Biochemist: A tryptophan, with its broad indole ring, sits in the site this antibody Fv faces on a glutaredoxin domain-containing protein.

The target is: MSAREVKVYSTPTCPWCRKVKQFFEDNGIEYKDFNVAEDSAAREEMINKCKQLAVPTICIDGEVIVGFNEAQLKEKLGL

The starting Fv is: VH: EVKLVESGGGLVKPGGSLKLSCTASGITLSKDRMSWVRQIPEKRLEWVASISFLGITYYPDSVKGRFTISRDNVRNILYLQMSSLRSEDTALYYCARLGDESYWGQGTLVTVSS VL: DIVMTQAAFSNPVTLGTSASISCRSTKSLPDSYSDLVFYWYLQKPGQSPQLLIYQATKRASGVPDRFSSSGSGTDFTLRISRVEAEDVGVYYCAQDDEPSITFGGGTKLEIK

Co-folded model of the target and the binder:
């Protein structure tokens, strides 16, 4: 079964955030993208729920992955 | 128009301290990662500090514990506090916003000499 | 640890001809998306570095289309067609390995 909820906390100017989003798009993974530079509620969610202060942060059904690790993401998502 | 203007460079003895400033206009420093990059003239560029939009700081091992990046979000000024300076820290220091839209100041020269 | 390798000098070129500058990285994080964090900068004499290419192949604002970049993974080439006098300077490749940035040693473009 594939993961049901994928959230990406990012900023538009973050180069590694683009790696994360491109990976999800290439692999047909639906995700919600939260611009934490402009969206204070999303920023608080990243800090308070994911316990992270850096982008990119990925939350997959409550599991937190910081940054971009292609092999780790493929394993987590059954790709 | 984006402008980054560094100041505070100068001559300092080994073991000394110096604080660099970068005044920014046309961009808001708290909305993006900001960096300091140094260069011995006509030589390699070396990243020496970054501060994230949330204020998290990062340094290479060569300066960790000796340099501190910070910013004043109200005045829109980026700082680099340097301490325990060594001769190999002699360089032109740039304030920069790196990435897909890149902005660099003119640099401020730091010379560490006896 | 990432090392970005460039030759210190290009082969000297005649104005109006083409030049190529190569960059090779010893990647620290091998993945299929390294191109998205690869950059080229030009430092003209007496000036600060300026962005030429981002995301490996995209020209920065104001950069003439005679500049192009190709390559993938660990090997990248910047090409300058119809070299002009204002192209003189040092060309740096760079890789953004958040939170750090690694620059190549720079390649000086020489005109005959």
């Amino acid at each position: 079964m594939s993961a049901r909820e994928v959230k990406v906390y990012s900023t538009p100017t973050c180069p590694w955030c683009r790696k994360v989003k491109q990976f999800f798009e290439d692999n047909g993974i639906e995700y919600k993208d939260f611009n934490v530079a402009e969206d204070s509620a999303a920023r608080e969610e990243m800090i308070n729920k994911c316990k992270q202060l850096a982008v990119p942060t990925i939350c997959i059904d409550g599991e937190v992955i910081v940054g971009f690790n292609e092999a780790q993401l493929k394993e987590k998502l059954g790709l | 128009e984006v402008k980054l203007v560094e100041s505070g460079g100068g001559l300092v003895k080994p073991g000394g301290s110096l604080k660099l400033s970068c005044t920014a206009s046309g961009i808001t420093l708290s909305k993006d990662r900001m960096s300091w990059v140094r260069q011995i003239p006509e030589k390699r560029l070396e990243w020496v500090a970054s501060i994230s939009f949330l204020g998290i700081t990062y340094y290479p091992d060569s300066v960790k514990g000796r340099f501190t990046i910070s910013r004043d979000n109200v005045r829109n000024i980026l700082y680099l506090q340097m301490s325990s300076l060594r001769s190999e820290d002699t360089a032109l220091y740039y304030c920069a916003r790196l990435g897909d839209e890149s902005y660099w100041g003119q640099g401020t020269l730091v010379t560490v000499s006896s | 640890d990432i090392v970005m390798t460039q030759a210190a000098f290009s082969n000297p070129v005649t104005l109006g001809t083409s030049a190529s500058i190569s960059c090779r990285s010893t990647k620290s994080l091998p993945d299929s998306y390294s191109d998205l964090v690869f950059y080229w900068y030009l430092q003209k004499p007496g000036q600060s570095p300026q962005l030429l290419i981002y995301q490996a192949t995209k020209r920065a604002s104001g950069v003439p289309d005679r500049f192009s970049s190709s390559g993938s993974g660990t090997d990248f080439t910047l090409r300058i067609s119809r070299v002009e006098a204002e192209d003189v300077g040092v060309y740096y490749c760079a890789q953004d390995d958040e939170p750090s940035i690694t620059f190549g040693g720079g390649t000086k473009l020489e005109i005959k």

Structural biologist: That is Trp16, on a target helix. The structures here are modelled, so every effect on binding is a prediction rather than a measurement. Antibody residues are marked heavy or light and numbered sequentially along each chain; the rest are the target's.

Biochemist: How do light p.Tyr33Asn and p.Asp96Phe change binding?

Structural biologist: They sharply erode predicted binding. In CDR-L1, light Tyr33 lies against Lys19, Gln22, Phe23, Phe68 and Glu70 and hydrogen-bonds to Asp26; in CDR-L3, light Asp96 makes a backbone hydrogen bond with Trp16. Asparagine probably cannot fill the ring's space, but the mutant has no reliable pose to check. The start remains the incumbent, our best so far.

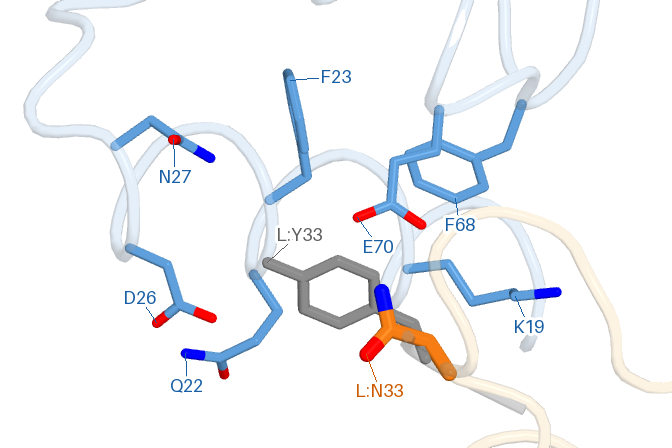
Light p.Tyr33Asn overlaid on the earlier pose near Lys19, Phe23 and Asp26, with the old side chain gray, the new orange and target residues blue. Here and below, any dashes link polar atoms that lie close in one sampled model; the text counts only contacts that most of the models share.

Biochemist: Do light p.Ser32Ile and p.Glu98Gly hurt or help?

Structural biologist: They are predicted to hurt badly, leaving the pose uncertain. Light Ser32 hydrogen-bonds to Glu70 through backbone and side chain, and light Glu98 rests on Trp16. Losing either the hydroxyl or that packing could be responsible.

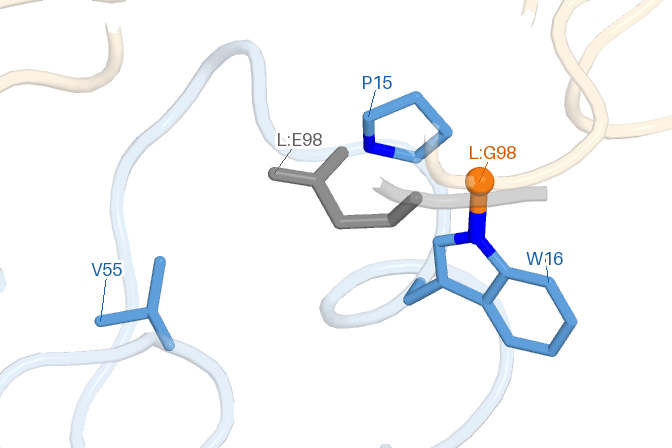
Light p.Glu98Gly beside Pro15, Trp16 and Val55.

Biochemist: Is binding worse or better with light p.Asp31Leu and p.Tyr39Phe?

Structural biologist: Far worse, as computed, with no dependable placement. Light Asp31 forms a salt bridge with Lys19, which leucine cannot keep. Light Tyr39 only grazes Pro15 and Arg18, so I suspect the lost charge.

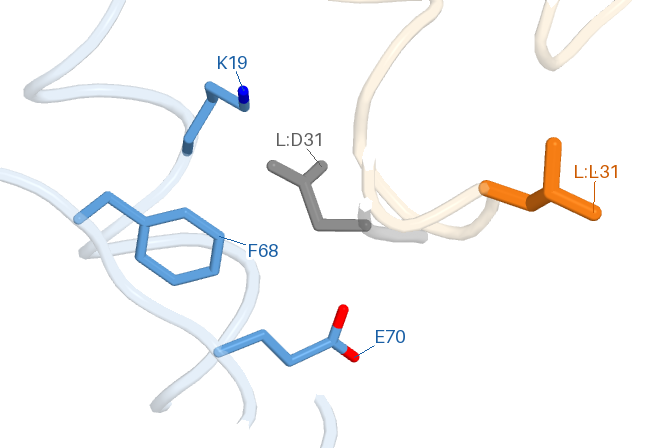
Light p.Asp31Leu overlaid on the earlier pose near Lys19, Phe68 and Glu70.

Biochemist: What do light p.Val37Leu and p.Glu98Trp do?

Structural biologist: They weaken modelled binding. Light Leu37 keeps valine's contacts with Pro15 and Lys19 and reaches Trp16, where light Trp98 also sits. But light Asp96 loses its bond to Trp16, and light Leu36 leaves Arg18, suggesting crowding.

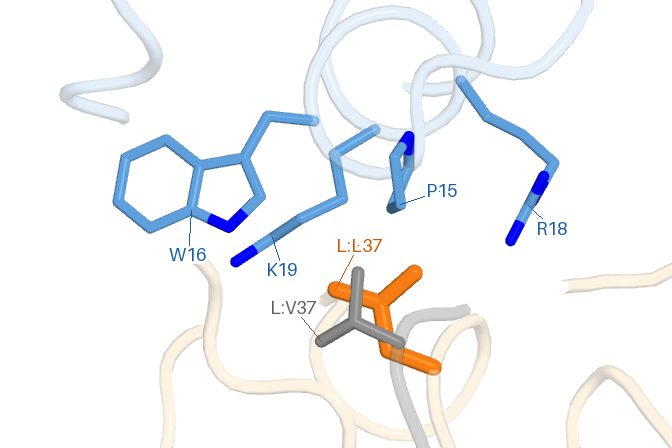
Light p.Val37Leu among Pro15, Trp16, Arg18 and Lys19.

Biochemist: Do light p.Ser32Thr and p.Glu98Gln hurt or help?

Structural biologist: Neither; the prediction is about level, so the incumbent stays. Threonine retains a hydroxyl and both bonds to Glu70. Light Gln98 stays on Trp16 and adds a hydrogen bond to the Val55 backbone, without evident net benefit.

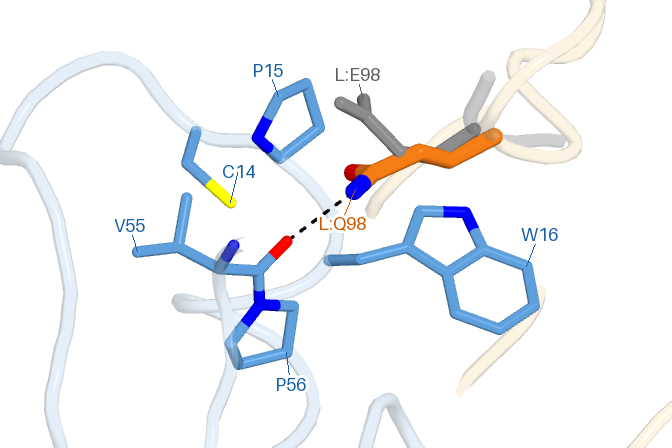
Light p.Glu98Gln near Trp16, Val55 and Pro56.

Biochemist: Worse or better with light p.Tyr33Phe and p.Asp96Val?

Structural biologist: Much worse in the model, and no pose is trustworthy. Phenylalanine lacks the hydroxyl that bonds to Asp26, while branched valine might distort the backbone by Trp16. Their effects can't be separated.

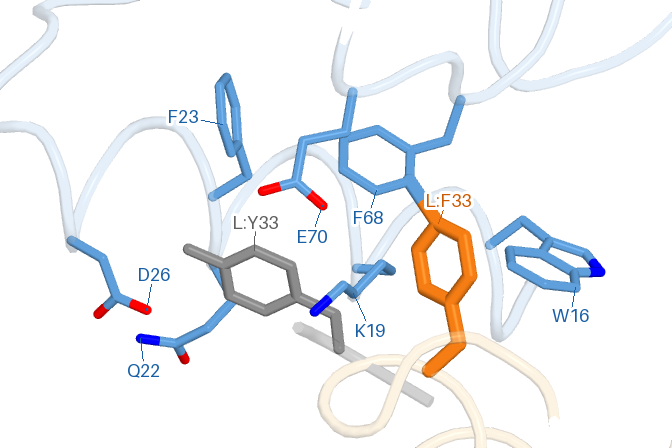
Light p.Tyr33Phe with Lys19, Phe23, Asp26 and Phe68.

Biochemist: How do light p.Tyr33Arg and p.Val37Gln affect binding?

Structural biologist: They should erode it severely. The new contacts are uncertain, but flexible polar side chains plausibly fit poorly where the ring met Phe23 and Phe68 and the valine met Pro15.

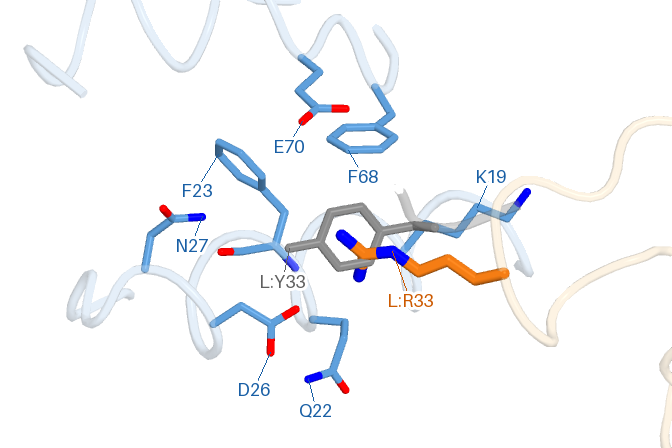
Light p.Tyr33Arg with Gln22, Phe23, Asp26 and Phe68.

Biochemist: Do heavy p.Asp32Tyr and light p.Asp31Asn hurt or help?

Structural biologist: They hurt predicted binding greatly, with no settled pose. Heavy Asp32, in CDR-H1, hydrogen-bonds to Thr13, where tyrosine may be too large. Light Asn31 preserves aspartate's shape but lacks the charge that pairs with Lys19.

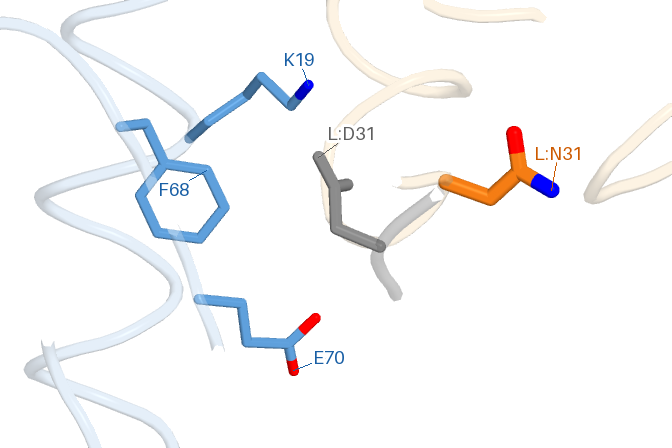
Light p.Asp31Asn overlaid on the earlier pose beside Lys19, Phe68 and Glu70.

Biochemist: Is binding worse or better with heavy p.Ser52Glu and light p.Ser34Val?

Structural biologist: Better, by prediction, and this becomes the incumbent. Heavy position 52 has no lasting target contact either way, and light position 34 still just brushes Lys19. Elsewhere, heavy Ile56 gains packing against Ala54 and light Asp31 against Lys19, while light Tyr33 loses packing against Asp26 and light Asp96 its Trp16 bond. These mixed shifts don't clearly explain the gain.

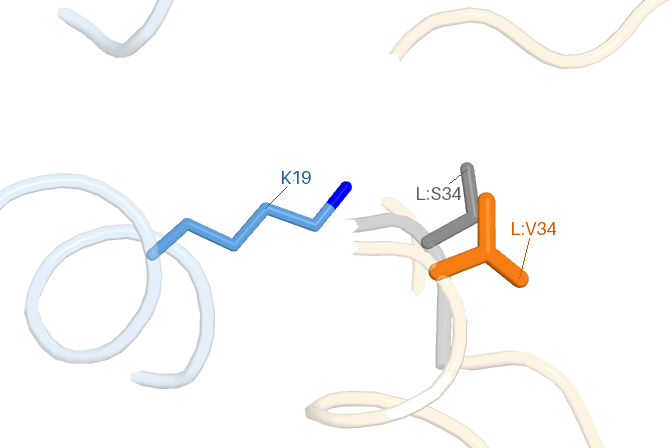
Light p.Ser34Val beside Lys19.

Biochemist: What follows from heavy p.Leu54Val and p.Asp100Arg?

Structural biologist: Computed binding falls steeply, and the pose is unresolved. Heavy Leu54, in CDR-H2, nestles against Arg43, Ile47 and Leu53, which valine may not reach. Heavy Asp100, in CDR-H3, forms a salt bridge with Arg18, which would presumably repel arginine.

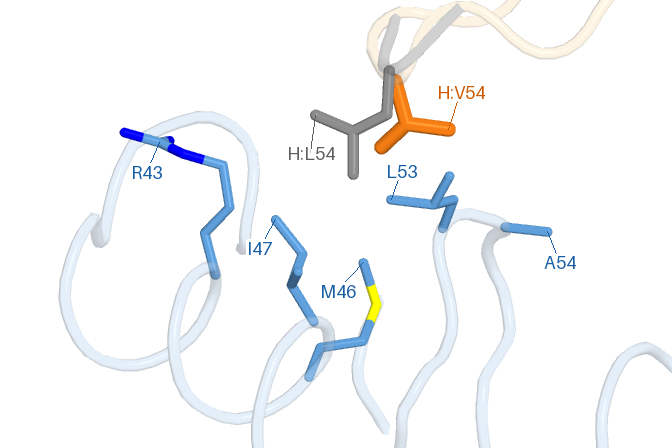
Heavy p.Leu54Val overlaid on the earlier pose near Arg43, Ile47 and Leu53.

Biochemist: Do light p.Glu98Met and p.Ser100Arg hurt or help?

Structural biologist: They help in the model, and both carry forward. Light Glu98 touched Pro15 and Trp16; methionine keeps Trp16, and light Asp96 regains its backbone bond there. A flexible nonpolar chain may suit the indole. Light position 100 makes no persistent target contact before or after, though it could contribute indirectly.

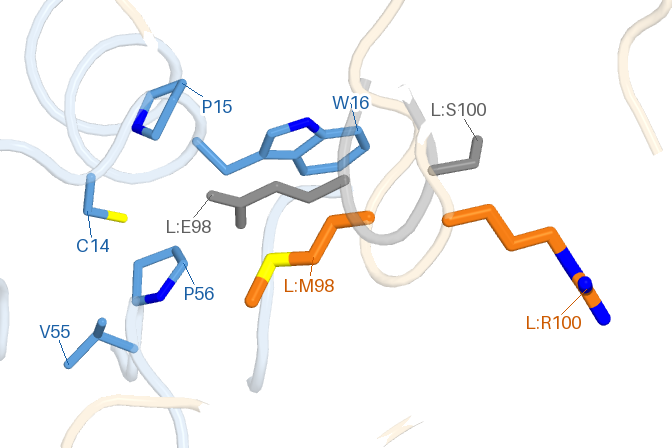
Light p.Glu98Met and p.Ser100Arg with Pro15, Trp16 and Pro56.

Biochemist: Worse or better with heavy p.Arg33Asp and p.Gly99Asp?

Structural biologist: Predicted to be worse. Both original residues skim Pro15; heavy Asp33 loses that touch, and heavy Asp99 grazes Thr13. Heavy Lys31 loses its salt bridge to Glu38, heavy Asp32 its bond to Thr13, and heavy Leu54 its contact with Ile47. Clustered negative charge may unsettle these loops.

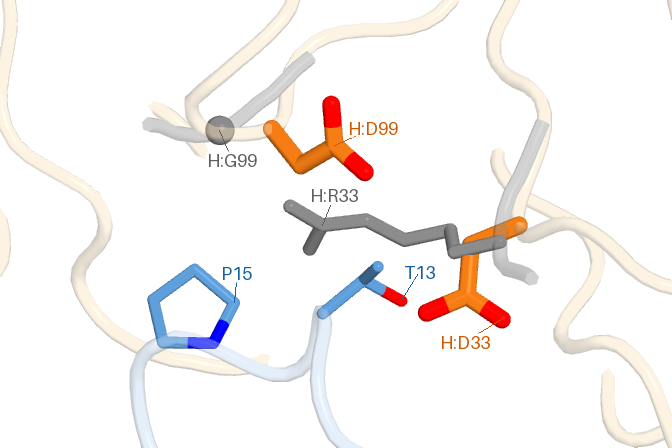
Heavy p.Gly99Asp and p.Arg33Asp near Thr13 and Pro15.

Biochemist: How does heavy p.Gly99Asp change binding alongside heavy p.Ser30Glu?

Structural biologist: Expected binding stays about as is, so neither swap is kept. Heavy position 30 still has no stable contact, and heavy Asp99 only skims Thr13 and Pro15. That suggests the previous loss came from heavy p.Arg33Asp, alone or in combination.

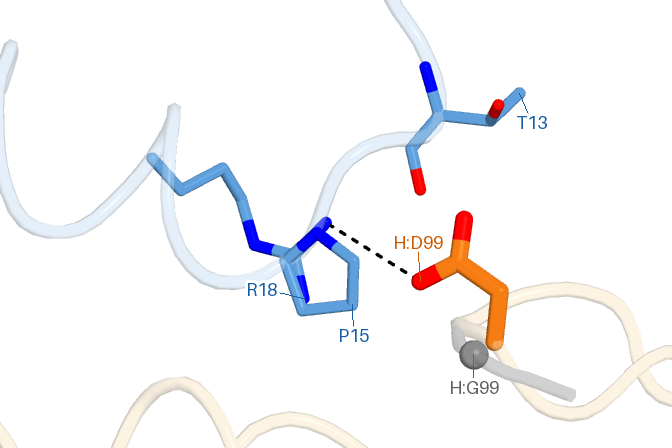
Heavy p.Gly99Asp near Thr13, Pro15 and Arg18.

Biochemist: Do heavy p.Ile56Val and light p.Leu29Glu hurt or help?

Structural biologist: They help predicted binding, giving a new incumbent. Heavy Ile56 by now only brushes Leu53 and Ala54, whereas the smaller valine settles against Leu53, perhaps fitting more easily. Light position 29 has no steady partner on the target either way, but light Asp96 gains another hydrogen bond to Trp16. Either swap could matter.

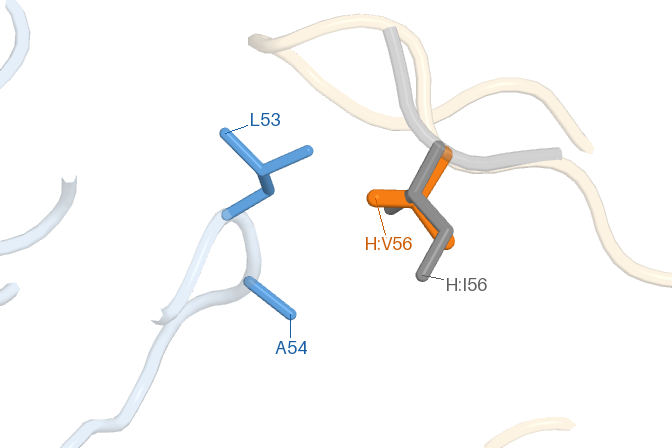
Heavy p.Ile56Val beside Leu53 and Ala54.

Biochemist: Is binding worse or better with light p.Asp31Gly and p.Ser32Arg?

Structural biologist: Far worse, as modelled. Glycine gives up the Lys19 salt bridge and the packing against Phe68 and Glu70. Arginine trades the Glu70 hydrogen bonds for a salt bridge with Asp26, apparently poor compensation. Light Tyr33 also loses packing against Asp26, and light Met98 against Pro56.

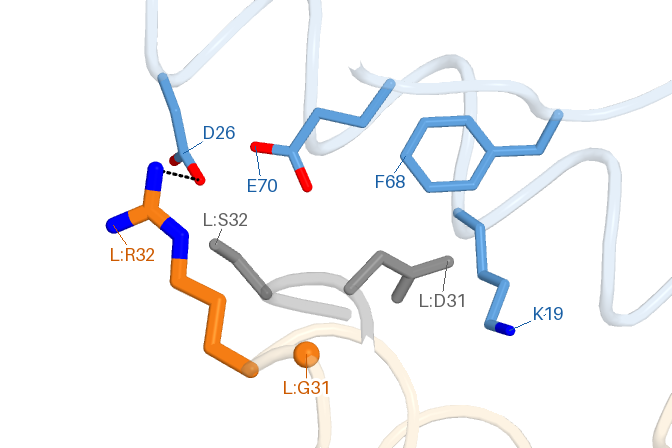
Light p.Asp31Gly and p.Ser32Arg among Lys19, Asp26, Phe68 and Glu70.

Biochemist: What do light p.Ser32Tyr and p.Gln55Glu do to binding?

Structural biologist: They are predicted to erode it greatly. In CDR-L2, light Glu55 turns packing against Arg18 into a salt bridge, and light Tyr39 gains a hydrogen bond there. But light Tyr32 loses serine's bonds to Glu70, light Asp31 leaves Phe68, heavy Phe53 leaves Arg43, and light Lys27 nears the like-charged Lys19. The bulky ring may displace CDR-L1.

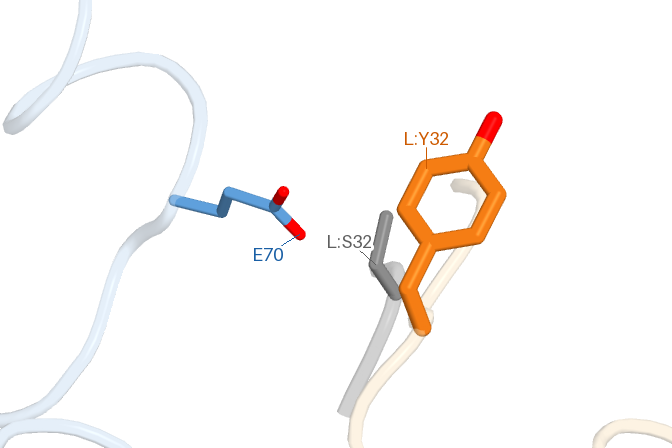
Light p.Ser32Tyr beside Glu70.

Biochemist: Which design is best overall?

Structural biologist: The one carrying heavy p.Ser52Glu and p.Ile56Val with light p.Leu29Glu, p.Ser34Val, p.Glu98Met and p.Ser100Arg. Its predicted binding is far better than the start's, with a confidently modelled interface.

Its sequence is: VH: EVKLVESGGGLVKPGGSLKLSCTASGITLSKDRMSWVRQIPEKRLEWVASIEFLGVTYYPDSVKGRFTISRDNVRNILYLQMSSLRSEDTALYYCARLGDESYWGQGTLVTVSS VL: DIVMTQAAFSNPVTLGTSASISCRSTKSEPDSYVDLVFYWYLQKPGQSPQLLIYQATKRASGVPDRFSSSGSGTDFTLRISRVEAEDVGVYYCAQDDMPRITFGGGTKLEIK

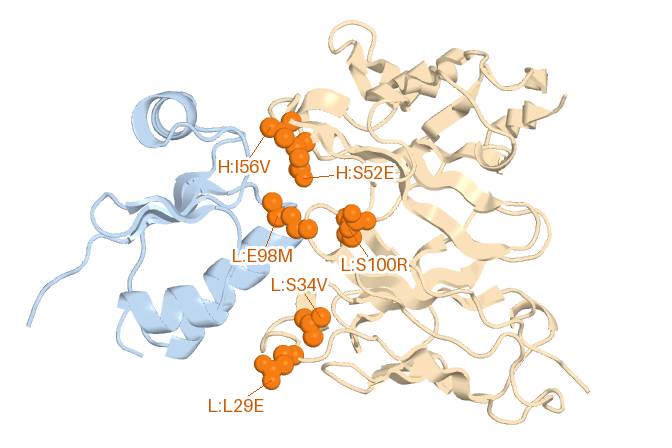
The final complex, with the target pale blue, the binder pale orange and the changed side chains as orange spheres.

Biochemist: So what does this target want?

Structural biologist: The predictions favor keeping the CDR-L1 contacts: an acid at light 31 for Lys19, a small hydroxyl at light 32 for Glu70, and tyrosine at light 33 spanning Phe23, Asp26 and Phe68. Around Pro15 and Trp16, they favor light Val37, Asp96 and Met98. Heavy Asp32 and Asp100 supply polar partners for Thr13 and Arg18, while heavy Phe53, Leu54 and Val56 lay nonpolar side chains over the target's Val36, Ile47 and Leu53.

They disfavor removing those acids, placing large residues at light 32, crowding Trp16 or making heavy 33 acidic. Because the swaps come in pairs, each preference at a single position remains an inference.